A nanobody against the killer suppression protein HigA

The surface that this nanobody covered on HigA, the killer suppression protein from Eubacteriales, was made mostly of helices and neighbouring loops. It combined a charged, polar stretch with a hydrophobic patch, and the binder lay against it largely through its framework. All structures and binding outcomes here came from a computer model, not from measurement.

Target sequence: MYIIFKDKKLEKTCLNQRRLIQKLGPENGRKMIQRLDSLRAADSLGIMLEFRIGGCHLLKEDRKGTCGLFLEHPYRLIIEPVWDVEPEDISQVNYYEVTVIRVLEVIDYHGN

Starting binder sequence: EVQLVESGGGLVQAGGSLRLSCVASGIDIRYHKLAWYRQPPGNERDWVATIDGSSLRYADSVKGRFTVSRDNAKNTLYLQMNSLEPEDTATYYCWDHYSRIWGQGTLVTVSS

The predicted pose of the binder on its target:
Amino acid sequence: MYIIFKDKKLEKTCLNQRRLIQKLGPENGRKMIQRLDSLRAADSLGIMLEFRIGGCHLLKEDRKGTCGLFLEHPYRLIIEPVWDVEPEDISQVNYYEVTVIRVLEVIDYHGN
Amino acid sequence: EVQLVESGGGLVQAGGSLRLSCVASGIDIRYHKLAWYRQPPGNERDWVATIDGSSLRYADSVKGRFTVSRDNAKNTLYLQMNSLEPEDTATYYCWDHYSRIWGQGTLVTVSS
């Protein structure tokens, strides 16, 4: 899939392996590189979700409409679909049509 | 009916080499986008490599160590794995983009 980033600072960090390792530590940095490689290789977000590539799953409640991928526990990579037309009902979307995603953040899930 | 059957997995010592095979039936691999994925025990499925026509792509974790190739006469996809490390331990899966079919996988165990 095509990957865009929430902002330029995040893009610079994610596109530089040394900076990823410096920001996230060696294990989270390596996993982040693997997650980005898998996202680029997948044809759609539907494939990522169906086969749980990188642990890809839908998030709920305050993060509804986004996806999480696993890093080292308890960290997760948060992404969102990029829609040509914003869906009226997020529960009725076809994720196999999503070919562009936005990287939002890396968080300490449940500890942040 | 499309089928992908992986073989060539086994136990190998660190620094060793192994060649995996994926025999395809029901498709002509010359005209398909094919990939290798792997799933470490108790971990997430990750992208490894893709072959699409003359285009070859590799995850950063395997660049310079792994080579994807195919034999069109045998309708077979290969993964040559060199300089194997314990972190390469996984079940390796063959994937066809167009049919969306996985193989059943072949286990590679790399001991220290």
């Amino acid at each position: 899939m095509y990957i865009i980033f929430k902002d330029k600072k995040l893009e610079k960090t994610c596109l530089n392996q040394r900076r990823l390792i410096q920001k996230l530590g060696p294990e989270n940095g390596r996993k982040m590189i693997q997650r980005l490689d898998s996202l680029r290789a997948a044809d759609s977000l539907g494939i990522m979700l169906e086969f749980r590539i990188g642990g890809c799953h839908l998030l709920k409640e305050d993060r509804k409409g986004t996806c999480g991928l696993f890093l080292e526990h308890p960290y997760r990579l948060i992404i969102e679909p990029v829609w040509d037309v914003e869906p009226e009902d997020i529960s009725q979307v076809n994720y196999y049509e999503v070919t562009v995603i936005r990287v939002l953040e890396v968080i300490d899930y449940h500890g942040n | 009916e499309v089928q992908l059957v992986e073989s060539g997995g086994g136990l190998v010592q660190a620094g060793g080499s192994l060649r995996l095979s994926c025999v395809a039936s029901g498709i002509d691999i010359r005209y398909h986008k094919l990939a290798w994925y792997r799933q470490p025990p108790g971990n997430e499925r990750d992208w490894v490599a893709t072959i699409d026509g003359s285009s070859l792509r590799y995850a950063d974790s395997v660049k310079g160590r792994f080579t994807v190739s195919r034999d069109n006469a045998k309708n077979t996809l290969y993964l040559q794995m060199n300089s194997l490390e314990p972190e390469d331990t996984a079940t390796y899966y063959c994937w066809d983009h167009y049919s969306r079919i996985w193989g059943q996988g072949t286990l590679v165990t790399v001991s220290s």

Residues are numbered sequentially along each chain, not by an antibody scheme. In the starting framework, Glu44 and Asp46 formed salt bridges with target Arg35, Trp47 rested on target Asp37, Ser38 and Ala41, and Asp60 hydrogen-bonded to target Gln17. Among the binder's loops, Lys33 in CDR1 and His97 in CDR3 both engaged target Asp43. The hydrophobic patch, including target Ile47, Phe51 and Tyr96, was covered by binder Trp95, Arg100 and Trp102. Each trial altered the best design so far, called the baseline, and was compared with it.

Trial 1 changed binder Arg57 to Trp in CDR2, which was predicted to be advantageous. The arginine had only grazed target Arg40 and Ala41, and the tryptophan made no lasting contact with the target. Removing a positive charge near Arg40 might have helped, but the contacts did not establish a cause. Trp57 entered the baseline.

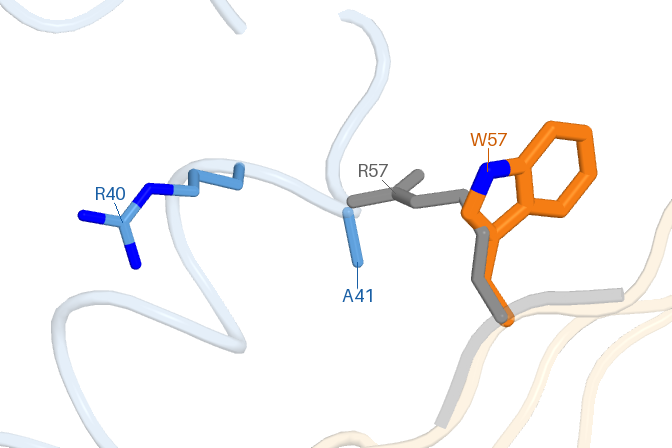
Binder Arg57 to Trp near target Arg40 and Ala41, with the old side chain in gray, the new one in orange and target residues in blue. The close-ups each come from a single predicted structure, whose polar contacts are dashed; the description keeps to bonds found in a majority of the models.

Trial 2 combined Lys33 to Asn, Ala59 to Gly in CDR2 and Arg100 to Trp in CDR3. The predicted effect was strongly negative, and the model could not place the binder reliably. In the baseline, Lys33 paired with target Asp43, Ala59 rested on target Asp37, and Arg100 lay against target Ile47 and Tyr96. A neutral asparagine cannot form a salt bridge, a plausible cost, though any of the changes could have contributed.

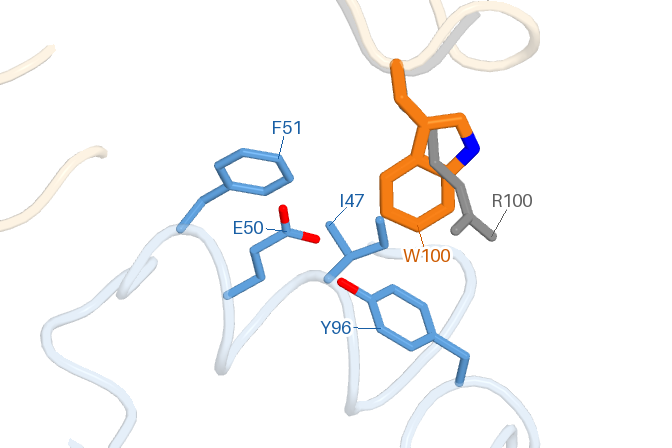
Binder Arg100 to Trp, overlaid on the baseline pose, with target Ile47, Glu50, Phe51 and Tyr96.

Trial 3 changed Ala59 to Tyr and Arg100 to Tyr, a pair predicted to be tolerated, with no clear gain or loss. Tyr59 reached beyond target Asp37 to Ile33 and Gln34, while Tyr100 kept the packing on target Ile47 and Tyr96. Binder Asp46 gained a hydrogen bond to target Ser38, and binder Ser61 lost one to target Gln34. Covering more surface brought no net benefit, and the baseline stayed.

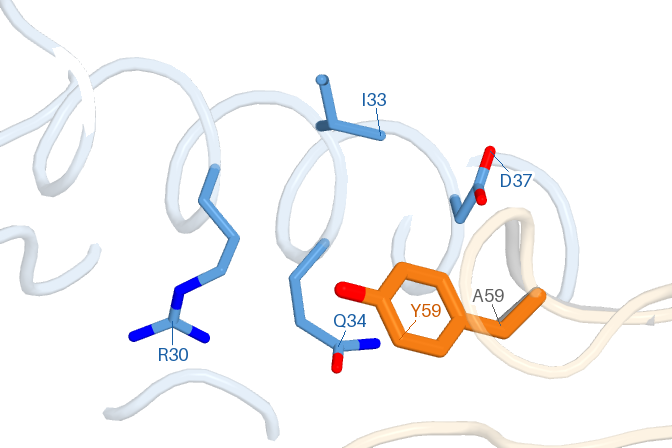
Binder Ala59 to Tyr with target Arg30, Ile33, Gln34 and Asp37.

In trial 4, Ala59 to Pro together with Arg100 to Phe underperformed in silico. Both new side chains kept their predecessors' partners, target Asp37 for the proline and target Ile47 and Tyr96 for the phenylalanine. However, binder Trp47 lost its backbone hydrogen bond to target Ser38, and binder Asp60 sat close to the similarly negative target Asp37. The rigid proline may have disturbed its neighbours, although it was not tested alone.

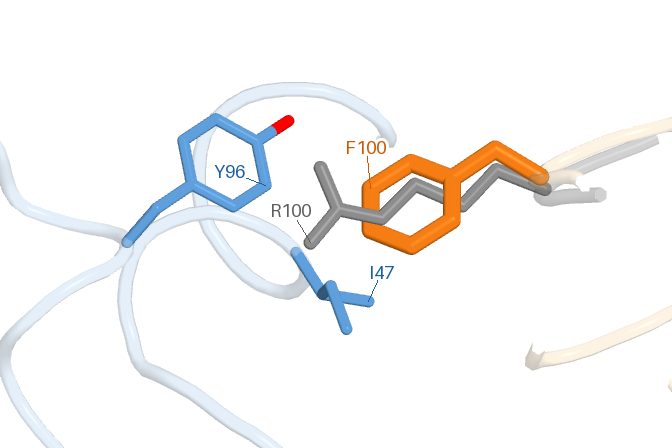
Binder Arg100 to Phe with target Ile47 and Tyr96.

Trial 5 changed only His97 to Lys, and this was predicted to be very harmful. The histidine had hydrogen-bonded to target Asp43, whereas the lysine variant had no dependable pose. Lysine might seem a natural partner for aspartate, but binder Lys33 already filled that role. A further long, positive side chain may have crowded the site.

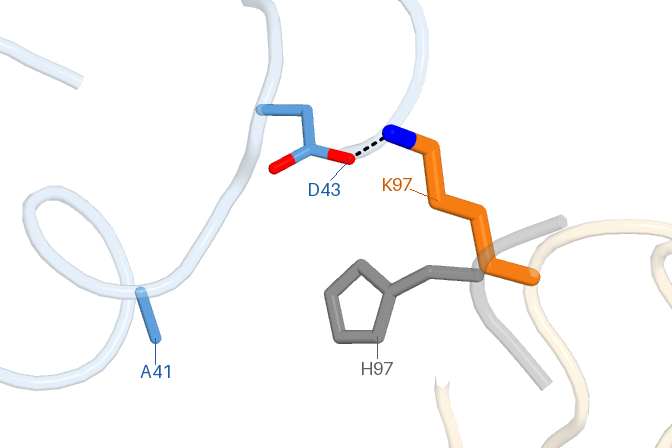
Binder His97 to Lys with target Ala41 and Asp43.

Trial 6 brought together Lys33 to Leu, Ala59 to Asn and His97 to Glu, a set predicted to be severely damaging. No convincing complex emerged. Leucine could not replace the salt bridge to target Asp43, and glutamate put a negative charge where histidine had hydrogen-bonded to that same residue. Both were plausible liabilities, inseparable here from the effect of asparagine beside target Asp37.

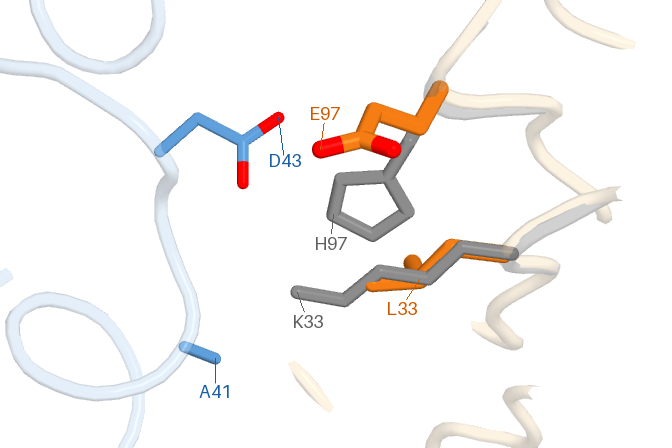
Binder His97 to Glu and Lys33 to Leu, overlaid on the baseline pose, with target Ala41 and Asp43.

With Ala59 to Arg in trial 7, the binder underperformed badly in silico. The alanine had packed on target Asp37, but the arginine variant yielded no trustworthy pose, so a nearby opposite charge was evidently not enough. Size alone was an unlikely explanation, since tyrosine had fitted in trial 3. Arginine's charge or shape may have been unsuitable.

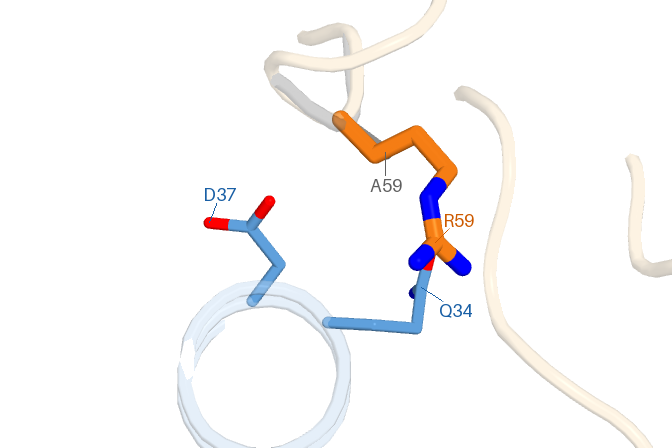
Binder Ala59 to Arg, overlaid on the baseline pose, with target Gln34 and Asp37.

Trial 8 made three CDR3 changes, His97 to Ser, Ser99 to Asn and Arg100 to Lys, and the variant outperformed the baseline in silico. Ser97 gave up the hydrogen bond to target Asp43 and only brushed it. Position 99 had no persistent target contact before or after, and Lys100 packed on target Ile47 and Tyr96 as arginine had. The histidine's bond was therefore dispensable in this setting, but no new contact explained the gain. All three changes were carried forward.

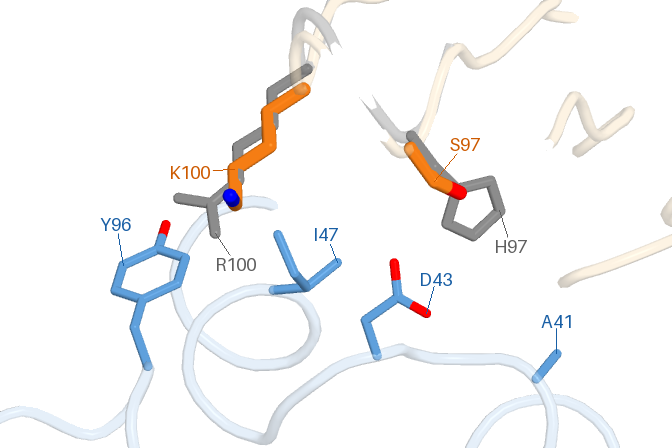
Binder Arg100 to Lys and His97 to Ser with target Ala41, Asp43, Ile47 and Tyr96.

Trial 9 paired Leu34 to Thr in CDR1 with Trp57 to Arg, and the predicted effect was positive. Neither residue at position 34 held a contact with the target, and the restored arginine again just skimmed target Arg40 and Ala41. Since this reversed trial 1, simple repulsion from Arg40 could not be the whole story at position 57. Thr34 may have acted indirectly through the binder's own structure, or the altered CDR3 may have shifted the preference. Both changes joined the baseline.

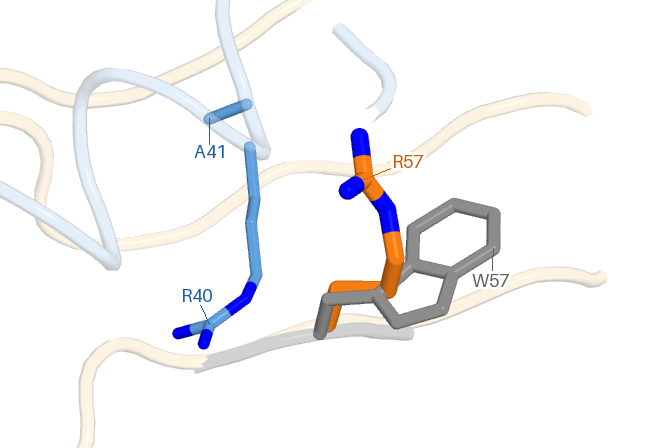
Binder Trp57 to Arg with target Arg40 and Ala41.

Trial 10 returned Lys100 to Arg, which was predicted to be harmless but no improvement. In this baseline the lysine packed on target Ile47, and arginine reached target Tyr96 as well. Both side chains have a long hydrocarbon stem that can lie on a hydrophobic surface, which may explain their equivalence. Lys100 was kept.

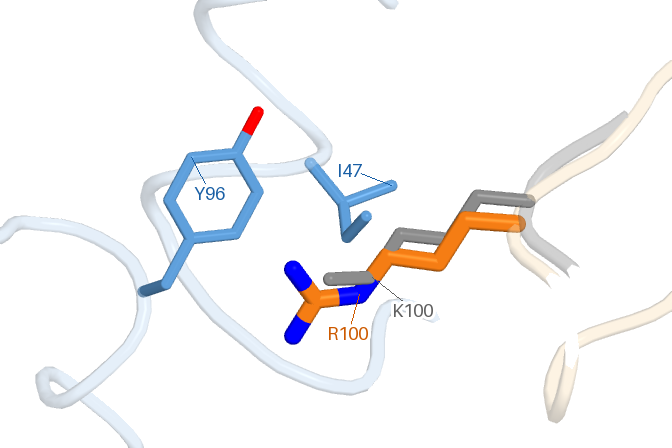
Binder Lys100 to Arg with target Ile47 and Tyr96.

In trial 11, Ser97 to Asp was predicted to be highly damaging. Where serine had lightly touched target Asp43, aspartate set one negative charge beside another. Binder Trp95 also lost its packing on target Ile47, and binder Asp60 came close to target Asp37. Repulsion at Asp43 probably unsettled the wider interface.

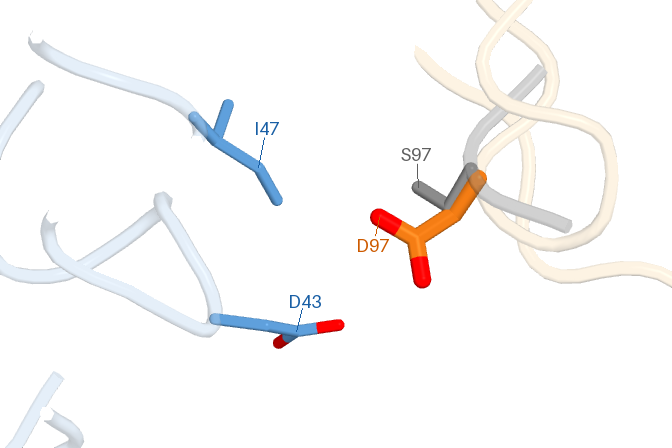
Binder Ser97 to Asp with target Asp43 and Ile47.

Trial 12 combined Lys33 to Glu, Arg57 to Val and Ser97 to Gly, with a sharply negative predicted effect. The model found no reliable binding arrangement. Positions 57 and 97 had made only glancing contacts, whereas Lys33 had formed the salt bridge with target Asp43. Reversing that charge was the likeliest cause, though it was not isolated.

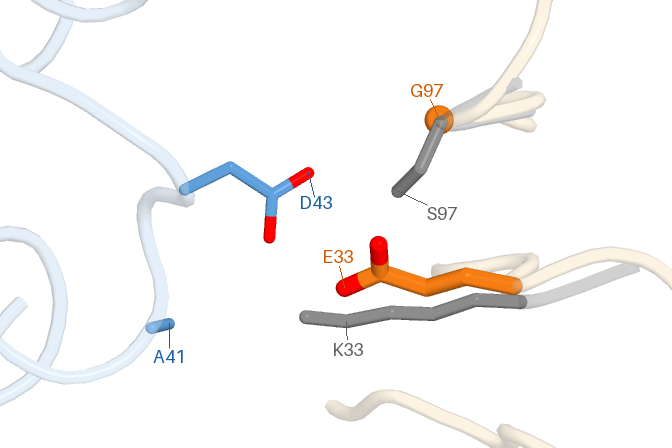
Binder Lys33 to Glu and Ser97 to Gly, overlaid on the baseline pose, with target Ala41 and Asp43.

The variant in trial 13, carrying Ala59 to Gln, Ser97 to Glu and Lys100 to Arg, underperformed by a wide margin in silico. Gln59, like alanine in this baseline, only grazed target Gln34 and Asp37, and Arg100 packed on target Tyr96 instead of Ile47. Glu97 pressed against target Asp43, like charge against like. Binder Trp47 lost its backbone hydrogen bond to target Gln34, while binder Asp46 gained a hydrogen bond to target Ser38. Given trials 10 and 11, the acid at position 97 was the main suspect.

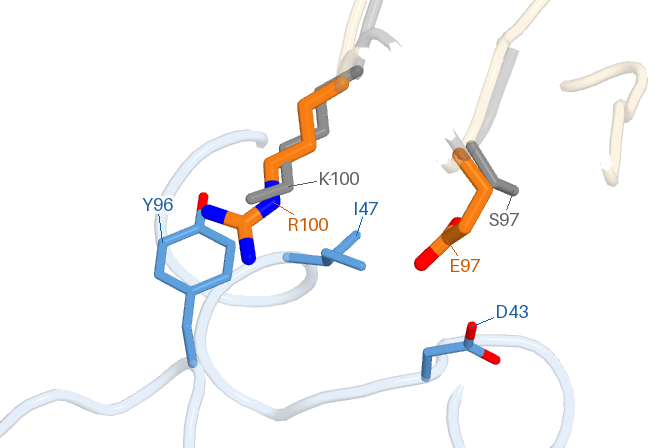
Binder Lys100 to Arg and Ser97 to Glu with target Asp43, Ile47 and Tyr96.

Trial 14 changed Arg57 to Glu alone and was predicted to be very harmful. The glutamate formed no salt bridge with target Arg40, nor any other stable contact. Binder Asp46 gained a hydrogen bond to target Ser38, but its packing on target Gln34 disappeared, as did the backbone bond from binder Trp47 to Gln34. Because tryptophan had also lacked contacts here, the added negative charge or the framework shift seemed more relevant than the loss of arginine's light touch.

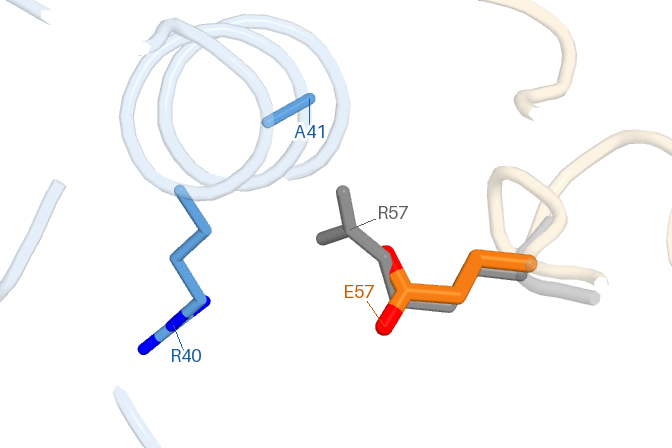
Binder Arg57 to Glu with target Arg40 and Ala41.

In trial 15, Arg57 to Gly with Ala59 to Pro was predicted to be strongly damaging. Glycine lost the faint contact with target Arg40 and Ala41, and proline packed on target Asp37. Binder Asp46 gained a hydrogen bond to target Ser38, but binder Lys100 left target Ile47 and binder Trp47 lost its backbone bond to Ser38. That bond had also vanished in trial 4, suggesting that proline might distort this region.

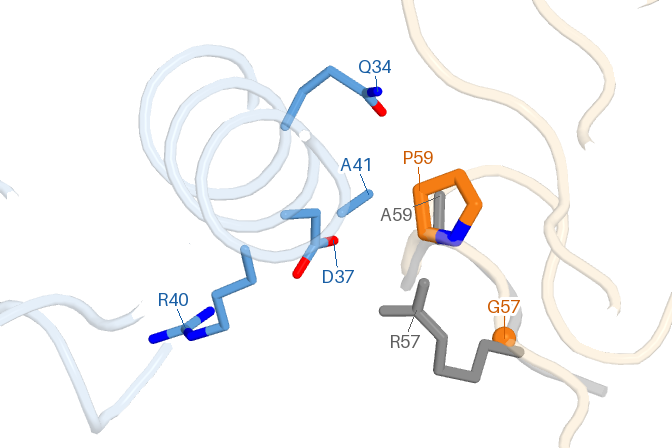
Binder Ala59 to Pro and Arg57 to Gly with target Gln34, Asp37, Arg40 and Ala41.

Trial 16 introduced Lys33 to Arg, Arg57 to Phe and Ala59 to Ile, and the variant fell far below the baseline in silico. Its position on the target was uncertain. Arginine preserved the charge that had paired with target Asp43, but its broader tip may have fitted poorly. The hydrophobic replacements near target Arg40 and Asp37 could equally have been responsible.

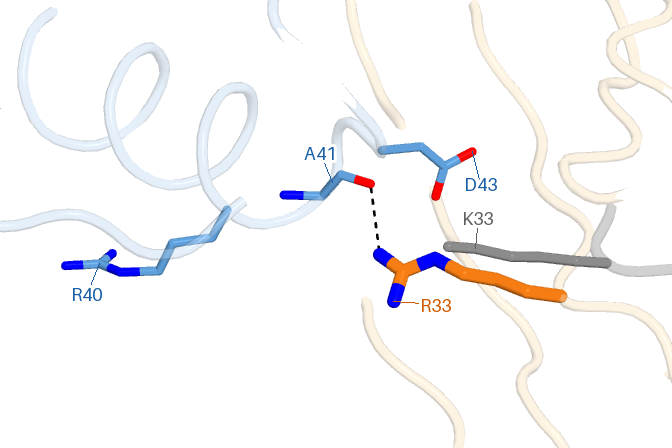
Binder Lys33 to Arg, overlaid on the baseline pose, with target Arg40, Ala41 and Asp43.

The best design overall was the baseline from trial 9, which far outperformed the starting binder in silico and had a confidently modelled interface. It carried Leu34 to Thr, His97 to Ser, Ser99 to Asn and Arg100 to Lys, with position 57 back at its original arginine.

Final binder sequence: EVQLVESGGGLVQAGGSLRLSCVASGIDIRYHKTAWYRQPPGNERDWVATIDGSSLRYADSVKGRFTVSRDNAKNTLYLQMNSLEPEDTATYYCWDSYNKIWGQGTLVTVSS

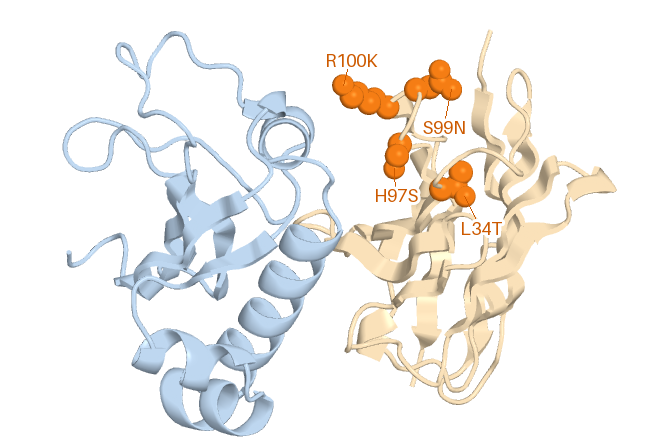
The whole final complex, with the target in pale blue, the binder in pale orange and side chains that differ from the start as orange spheres.

Taken together, the predictions favored a binder that kept its framework against the target. Binder Glu44 and Asp46 supplied acids for target Arg35, Arg45 bonded to the backbone of target Gly54, Trp47 lay along target Gln34 to Ala41, and Asn43 and Asp60 hydrogen-bonded to target Lys31 and Gln17, respectively. Aromatic binder residues Tyr37, Trp95 and Trp102 covered target Ile53, Ile47 and Phe51. These positions were never varied, so their importance was inferred from contacts alone.

Around target Asp43, the predictions favored lysine at binder position 33, although it was only ever replaced alongside other changes, and a small, neutral residue such as serine at 97. They favored lysine or arginine at 100 to lie on target Ile47, alanine at 59 (tyrosine was tolerated in combination), and arginine or tryptophan at 57, depending on the rest of the sequence. They argued against acids at 57 or 97, lysine at 97, and arginine or probably proline at 59. An opposite charge nearby on the target was never, by itself, enough to make a change helpful in the model.